Interviewer: What is the target?

Designer: It is the sulfur carrier subunit of molybdopterin synthase, from Bacillales. The binder is a nanobody.

Interviewer: The target sequence is: MNKVLLFAHLKEIAGQSSLEIDAAGQTVQSVRDTLVASLGNLDGVMIAVNEEFATDEIVIQAGDEIALIPPVSGG

The starting nanobody is: QLQLVESGGGLVQAGGSLRLSCTASGSTYSMGWFRQGPGKEREFVAYISWRSGTTYYADSVKGRFTISRDNAKNTLYLQMNSLKSEDTAVYYCAAFVRDGYDTYDVWGKGTRVTVSS

Co-folded model of the target and the binder:
């Protein structure tokens, strides 16, 4: 399982500050594609894995913490 | 509480350079620069990863802007070269913070950059 930290408007869409998903073995790109259904468009959203910015090709491991950092806050 | 203070903005001719600074008063998860041009929405400029220093840039600034961090001074920098009029904006430093079971973001007041032709 992987914890997904949600910042800014993504927190509002989900109604909570985090989600849990099973993303082990998936790329960051695959995770983006999967989460669009629940969070909406993620273009421009920065993804970090274990506090490191991740390119779309990075493969998620079990227990990795994923952060979705959008380019704006609500203001 | 965490505070962010930007400086270094000003008026510069197109093709010129400026260096922005942002000093944080506490611990952060990650930091970045954003900007808001006249009549536009705030947009991402650059991030730097806290642990390794890996950088990520918006396409519009790649090759012209460099983000860096001085850990000893707890200061984030944005070196802006080859400035264009479209870079005119208020530039904001932002920090993203995780507190156990909550997440939040902190923003500075901004520093204005004006690029004239």
């Amino acid at each position: 399982m992987n914890k997904v930290l949600l910042f800014a408007h993504l927190k509002e869409i989900a109604g909570q500050s985090s989600l849990e998903i099973d993303a082990a073995g998936q790329t960051v790109q695959s995770v983006r594609d999967t989460l669009v259904a629940s969070l909406g468009n993620l273009d421009g959203v920065m993804i970090a894995v274990n506090e490191e910015f991740a390119t779309d090709e990075i493969v998620i491991q079990a227990g990795d913490e994923i952060a979705l950092i959008p380019p704006v806050s609500g203001g | 509480q965490l505070q962010l203070v930007e400086s270094g903005g000003g008026l510069v001719q197109a093709g010129g350079s400026l260096r922005l600074s942002c000093t944080a008063s506490g611990s952060t998860y990650s930091m970045g620069w954003f900007r808001q041009g006249p009549g536009k929405e705030r947009e991402f400029v650059a991030y730097i990863s806290w642990r390794s220093g890996t950088t990520y840039y918006a396409d519009s600034v790649k090759g012209r802007f460099t983000i860096s961090r001085d850990n000893a001074k707890n200061t984030l920098y944005l070196q802006m070269n080859s400035l264009k009029s479209e870079d005119t904006a208020v530039y904001y430093c932002a920090a993203f913070v995780r507190d156990g079971y909550d997440t939040y973001d902190v923003w500075g007041k901004g520093t204005r950059v004006t690029v004239s032709s």

Where is the site?

Designer: It spans strands, loops and part of a helix, where the target's nonpolar Leu5, Phe7, Met46, Phe53 and Ile69 lie among charged residues. Numbering is sequential along each chain, with no antibody scheme. Every structure and outcome here is computed, not measured.

Interviewer: What happens with T54S and R98Y in the first round?

Designer: The binder's Thr54 grazes target Glu52, while its Arg98 rests on target Leu5 and forms a salt bridge with Glu65. The pair ranks higher and becomes the working design. Ser54 has no stable contact, but Tyr98 keeps Leu5 and hydrogen-bonds to target Lys3, and binder Tyr29 also reaches Leu5. Better coverage of that leucine may help, though neither mutation is isolated.

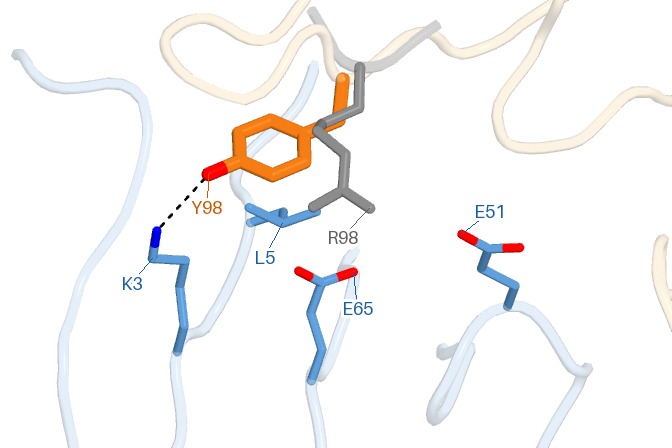
R98Y near target Lys3, Leu5 and Glu65, with the old side chain gray, the new one orange and target residues blue. Each close-up shows one of several predicted models, with close polar atoms joined by dashes; the description keeps to bonds found in a majority of the models.

Interviewer: And Y98L, replacing that tyrosine against target Lys3 and Leu5?

Designer: It ranks about level, so Tyr98 stays. Leucine retains the Leu5 contact without the hydrogen bond, suggesting that bond is dispensable.

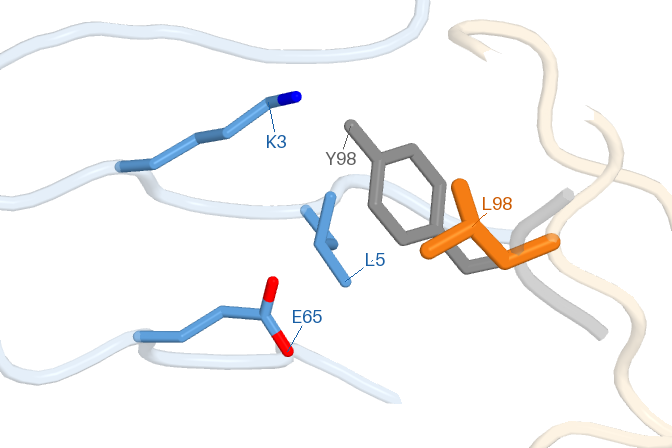
Y98L beside target Lys3, Leu5 and Glu65.

Interviewer: What about D102W with T103Y?

Designer: Binder Asp102 forms a salt bridge with target Lys11 and a hydrogen bond to Ser17. Binder Thr103 lies against target Leu5, Phe7 and Ser17, hydrogen-bonding to Leu6's backbone and, through its own backbone, to Lys11. The variant ranks lower. Trp102 finds no lasting partner, and Tyr103 gains a bond to target Lys3 but loses the one to Leu6. Lost polar contacts at either position could be responsible.

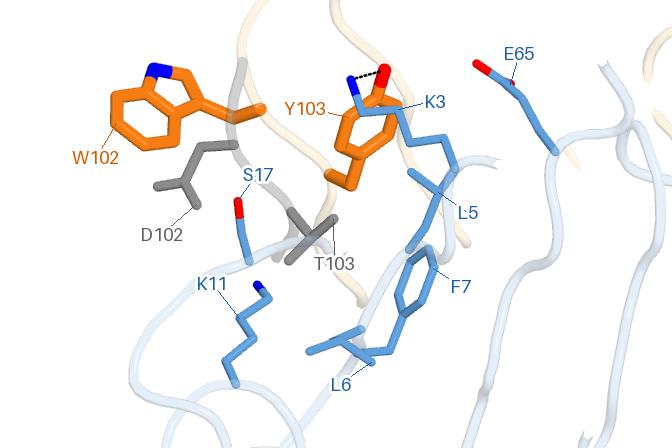
D102W and T103Y with target Lys3, Leu6, Phe7, Lys11 and Ser17.

Interviewer: How do R51N and T103L fare?

Designer: Binder Arg51 forms a salt bridge with target Glu51, and Thr103 has the contacts just described. Together the mutations are predicted to destabilize the complex severely. No reliable pose emerges, so contacts cannot apportion the blame.

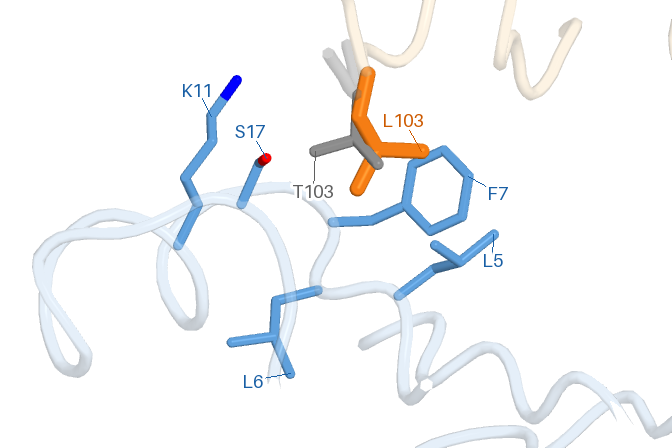
T103L among target Leu5, Leu6, Phe7, Lys11 and Ser17.

Interviewer: And T103F alone, replacing the threonine bonded to target Leu6?

Designer: That ranks far lower, and its placement is uncertain. Phenylalanine adds bulk and lacks a hydroxyl, either of which might matter.

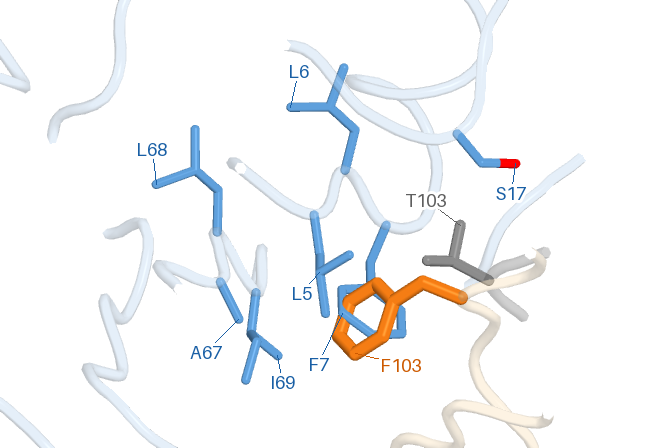
T103F laid onto the working design's pose, near target Leu5, Leu6 and Phe7.

Interviewer: What does F96W do?

Designer: Binder Phe96 sits against target Phe7 and Ile69. The ranking hardly moves, and Phe96 is retained. Tryptophan touches the same pair, so a larger aromatic ring seems tolerated.

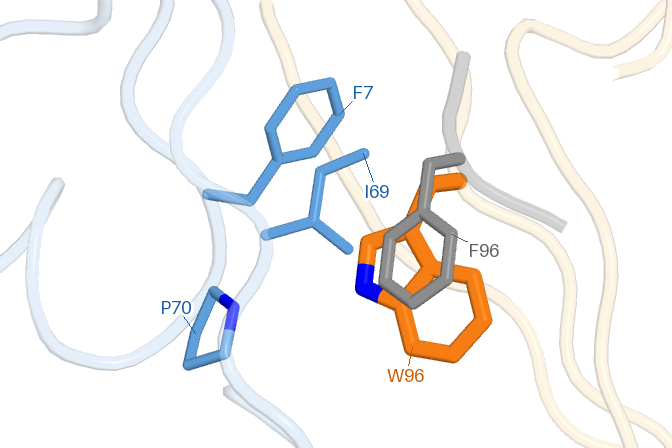
F96W beside target Phe7, Ile69 and Pro70.

Interviewer: And F96D, at that same contact?

Designer: It ranks far lower, with no dependable model of the complex. Aspartate probably sacrifices the ring's packing while putting a charge against nonpolar side chains.

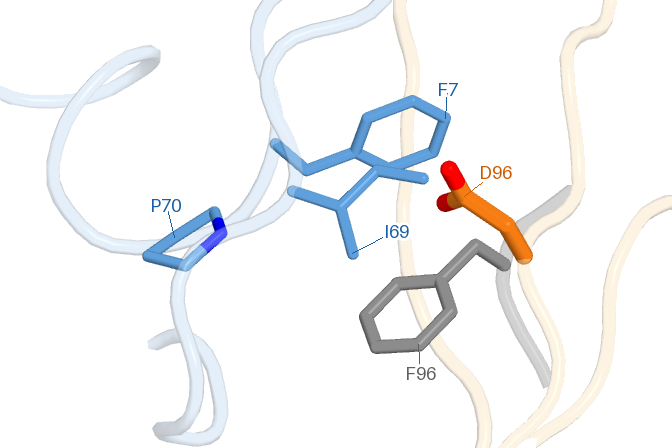
F96D overlaid on the working design's pose, with target Phe7, Ile69 and Pro70.

Interviewer: What about Y29R?

Designer: Binder Tyr29 touches target Leu5, Glu51 and Ala67. Predicted stability is essentially unchanged, so tyrosine remains. Arg29 forms a salt bridge with Glu51 while binder Arg51 loses its own, so the gain may simply be offset.

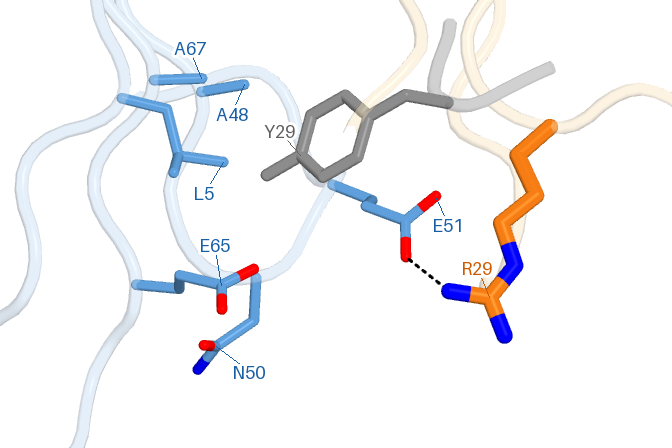
Y29R near target Leu5, Glu51 and Ala67.

Interviewer: What if T103L comes alone, replacing the threonine beside target Leu6 and Ser17?

Designer: It is predicted to destabilize the complex. Leucine still touches target Leu5 and Phe7, but the Leu6 bond disappears, as does binder Asp102's salt bridge, which probably explains the cost. The drop is smaller than when R51N accompanies it, implying that R51N adds harm in that pairing.

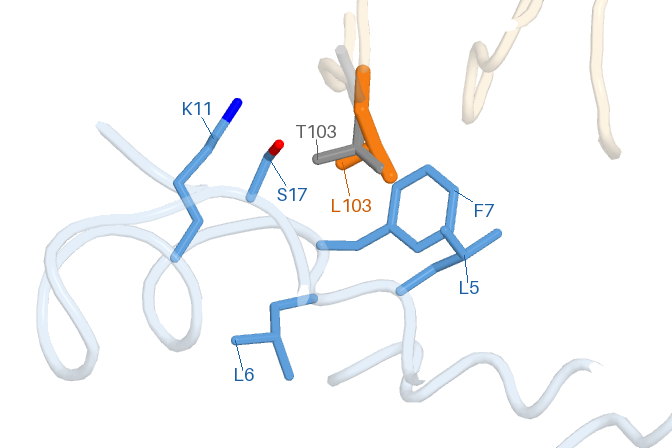
T103L with target Leu5, Leu6, Phe7, Lys11 and Ser17.

Interviewer: How does S30V do?

Designer: Binder Ser30 only brushes target Ile69. The mutation is predicted to stabilize the complex and joins the working design. Valine nestles against target Phe53 and Ile69, whose nonpolar surface likely suits its methyl groups better than a hydroxyl.

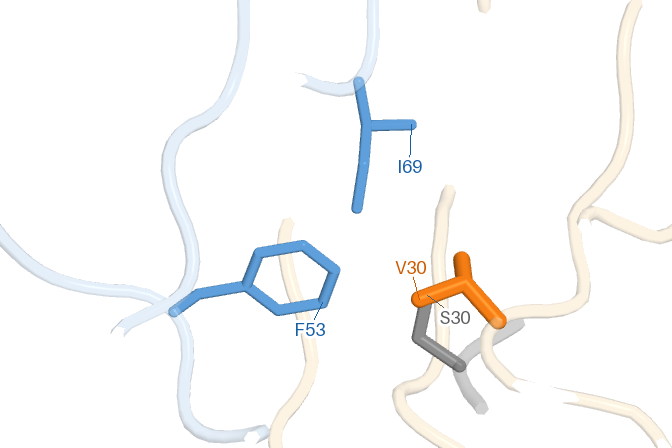
S30V beside target Phe53 and Ile69.

Interviewer: And a round with S49F and V97A?

Designer: Binder Ser49 hydrogen-bonds to target Glu51's backbone and touches Phe53, while binder Val97 scarcely reaches target Phe7. This variant ranks higher, and both mutations carry forward. Phe49 spreads across target Ala48, Glu51, Phe53 and Ile69, although binder Val30 loses Phe53. Ala97 stays marginal. The ring's broader packing is a plausible cause, but the two effects aren't separated.

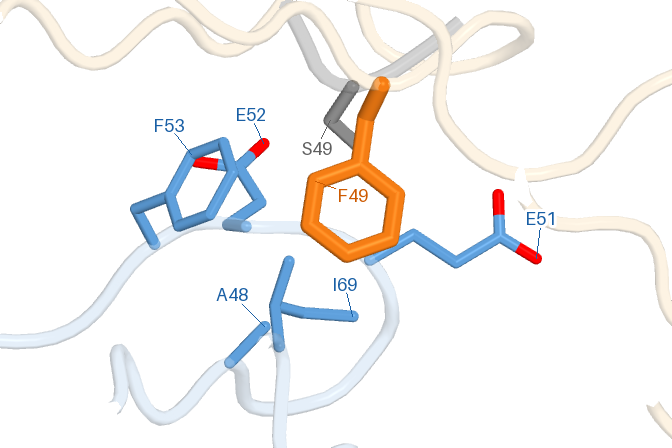
S49F among target Ala48, Glu51, Phe53 and Ile69.

Interviewer: What comes of Y47H with T55F?

Designer: Binder Tyr47 covers target Met46, Phe53, Ile69 and Pro70, and hydrogen-bonds to that proline's backbone. Binder Thr55 just skims Phe53. The pair ranks lower. His47 loses both interactions with Pro70, perhaps because it is shorter, while Phe55 stays peripheral. Either mutation could contribute.

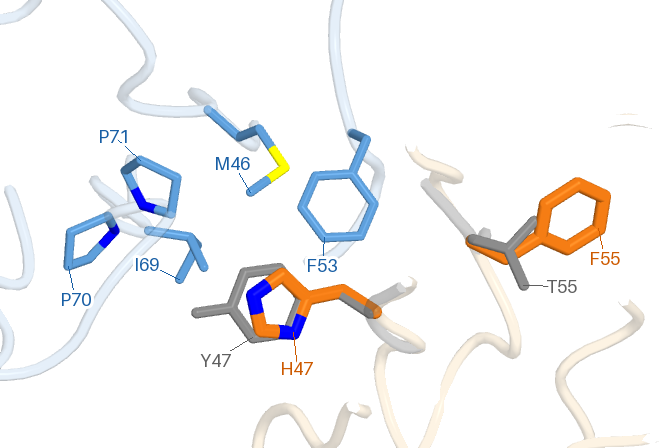
Y47H and T55F with target Met46, Phe53, Ile69 and Pro70.

Interviewer: And F49Y, changing the ring that touches target Ala48, Glu51, Phe53 and Ile69?

Designer: It ranks far below the working design. Tyrosine touches the same residues, and elsewhere binder Tyr29 loses target Ala67 while binder Ser54 gains a bond to target Glu52. Those contacts don't explain so large a drop. Burying an unpaired hydroxyl is one possibility.

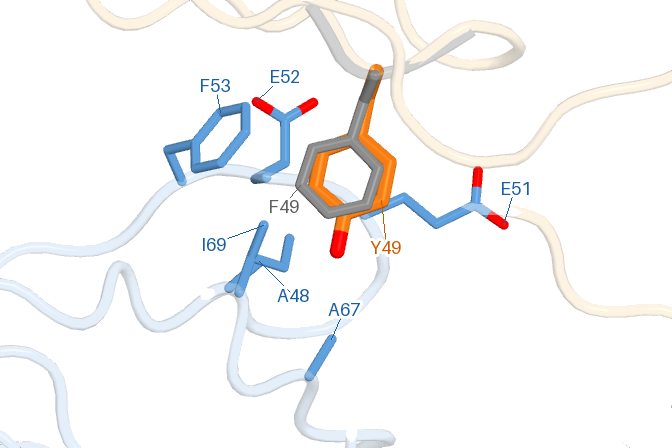
F49Y near target Ala48, Glu51, Phe53 and Ile69.

Interviewer: What about Y47M with T103E?

Designer: Binder Tyr47 and Thr103 bond to the target backbone at Pro70 and Leu6, respectively. Replacing both is predicted to destabilize the complex greatly. Met47 keeps target Phe53 and Ile69 but gives up Met46 and Pro70. Glu103 bonds to target Ala8's backbone instead of Leu6's. Disturbing both anchors probably outweighs that new bond.

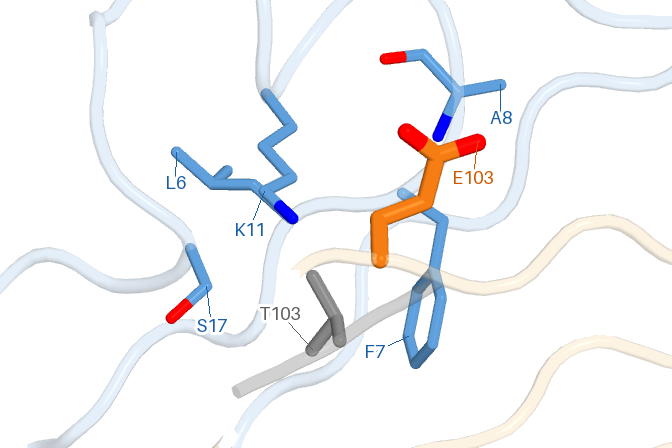
T103E beside target Leu6, Phe7, Ala8 and Lys11.

Interviewer: How about F96I and T103K?

Designer: Binder Phe96 now touches target Phe7, Ile69 and Pro70, and binder Thr103 bonds to target Leu6, Lys11 and Ser17. The combination ranks much lower. Ile96 keeps only Phe7, Lys103 has no consistent contact, and binder Val30 and Phe34 lose packing too. The damage appears to spread, with neither mutation singled out.

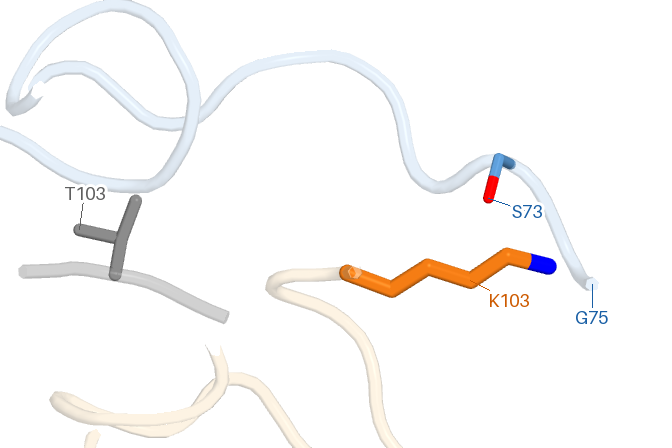
T103K with the old binder laid onto the new pose, near target Ser73 and Gly75.

Interviewer: And R51Y with S54G?

Designer: Binder Arg51 pairs with target Glu51, while binder Ser54 now touches target Glu52 and hydrogen-bonds to Phe53's backbone. The variant ranks far lower. Tyr51 and Gly54 merely graze those partners, so losing the salt bridge, the hydrogen bond or both is the likely cost.

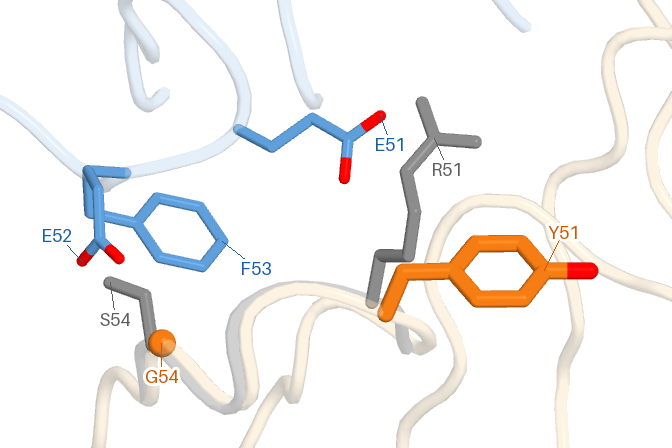
R51Y and S54G with target Glu51, Glu52 and Phe53.

Interviewer: Which design comes out best overall?

Designer: The one carrying S30V, S49F, T54S, V97A and R98Y. It ranks far higher than the start, and its interface is predicted with confidence.

Its sequence is: QLQLVESGGGLVQAGGSLRLSCTASGSTYVMGWFRQGPGKEREFVAYIFWRSGSTYYADSVKGRFTISRDNAKNTLYLQMNSLKSEDTAVYYCAAFAYDGYDTYDVWGKGTRVTVSS

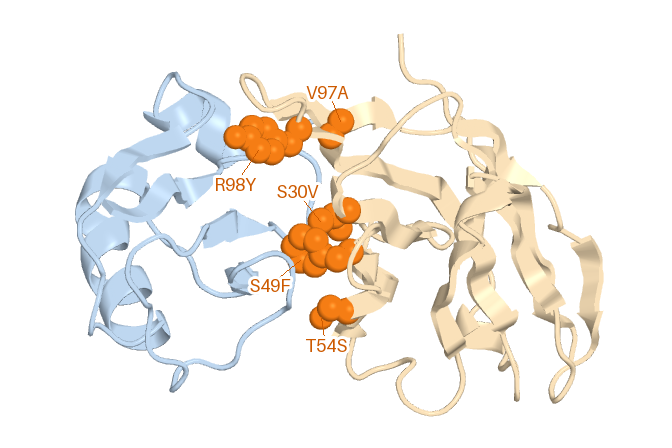
The whole final complex, target pale blue and binder pale orange, with side chains that differ from the start as orange spheres.

Interviewer: So what does this target want from a binder?

Designer: The predictions favor nonpolar coverage of target Phe7, Met46, Phe53 and Ile69. On the binder, that means valine at 30, tyrosine at 47, phenylalanine at 49 and an aromatic ring at 96. Around these they favor well-placed polar groups: Thr103 and Ser54 for the target backbone, Asp102 for target Lys11, and Arg51 for target Glu51. Binder positions 29 and 98 appear more forgiving.

They disfavor aspartate at 96, tyrosine at 49 and larger replacements for Thr103. Substituting Tyr47, Arg51, Ser54 or Asp102 also looks risky, though that evidence comes only from paired mutations.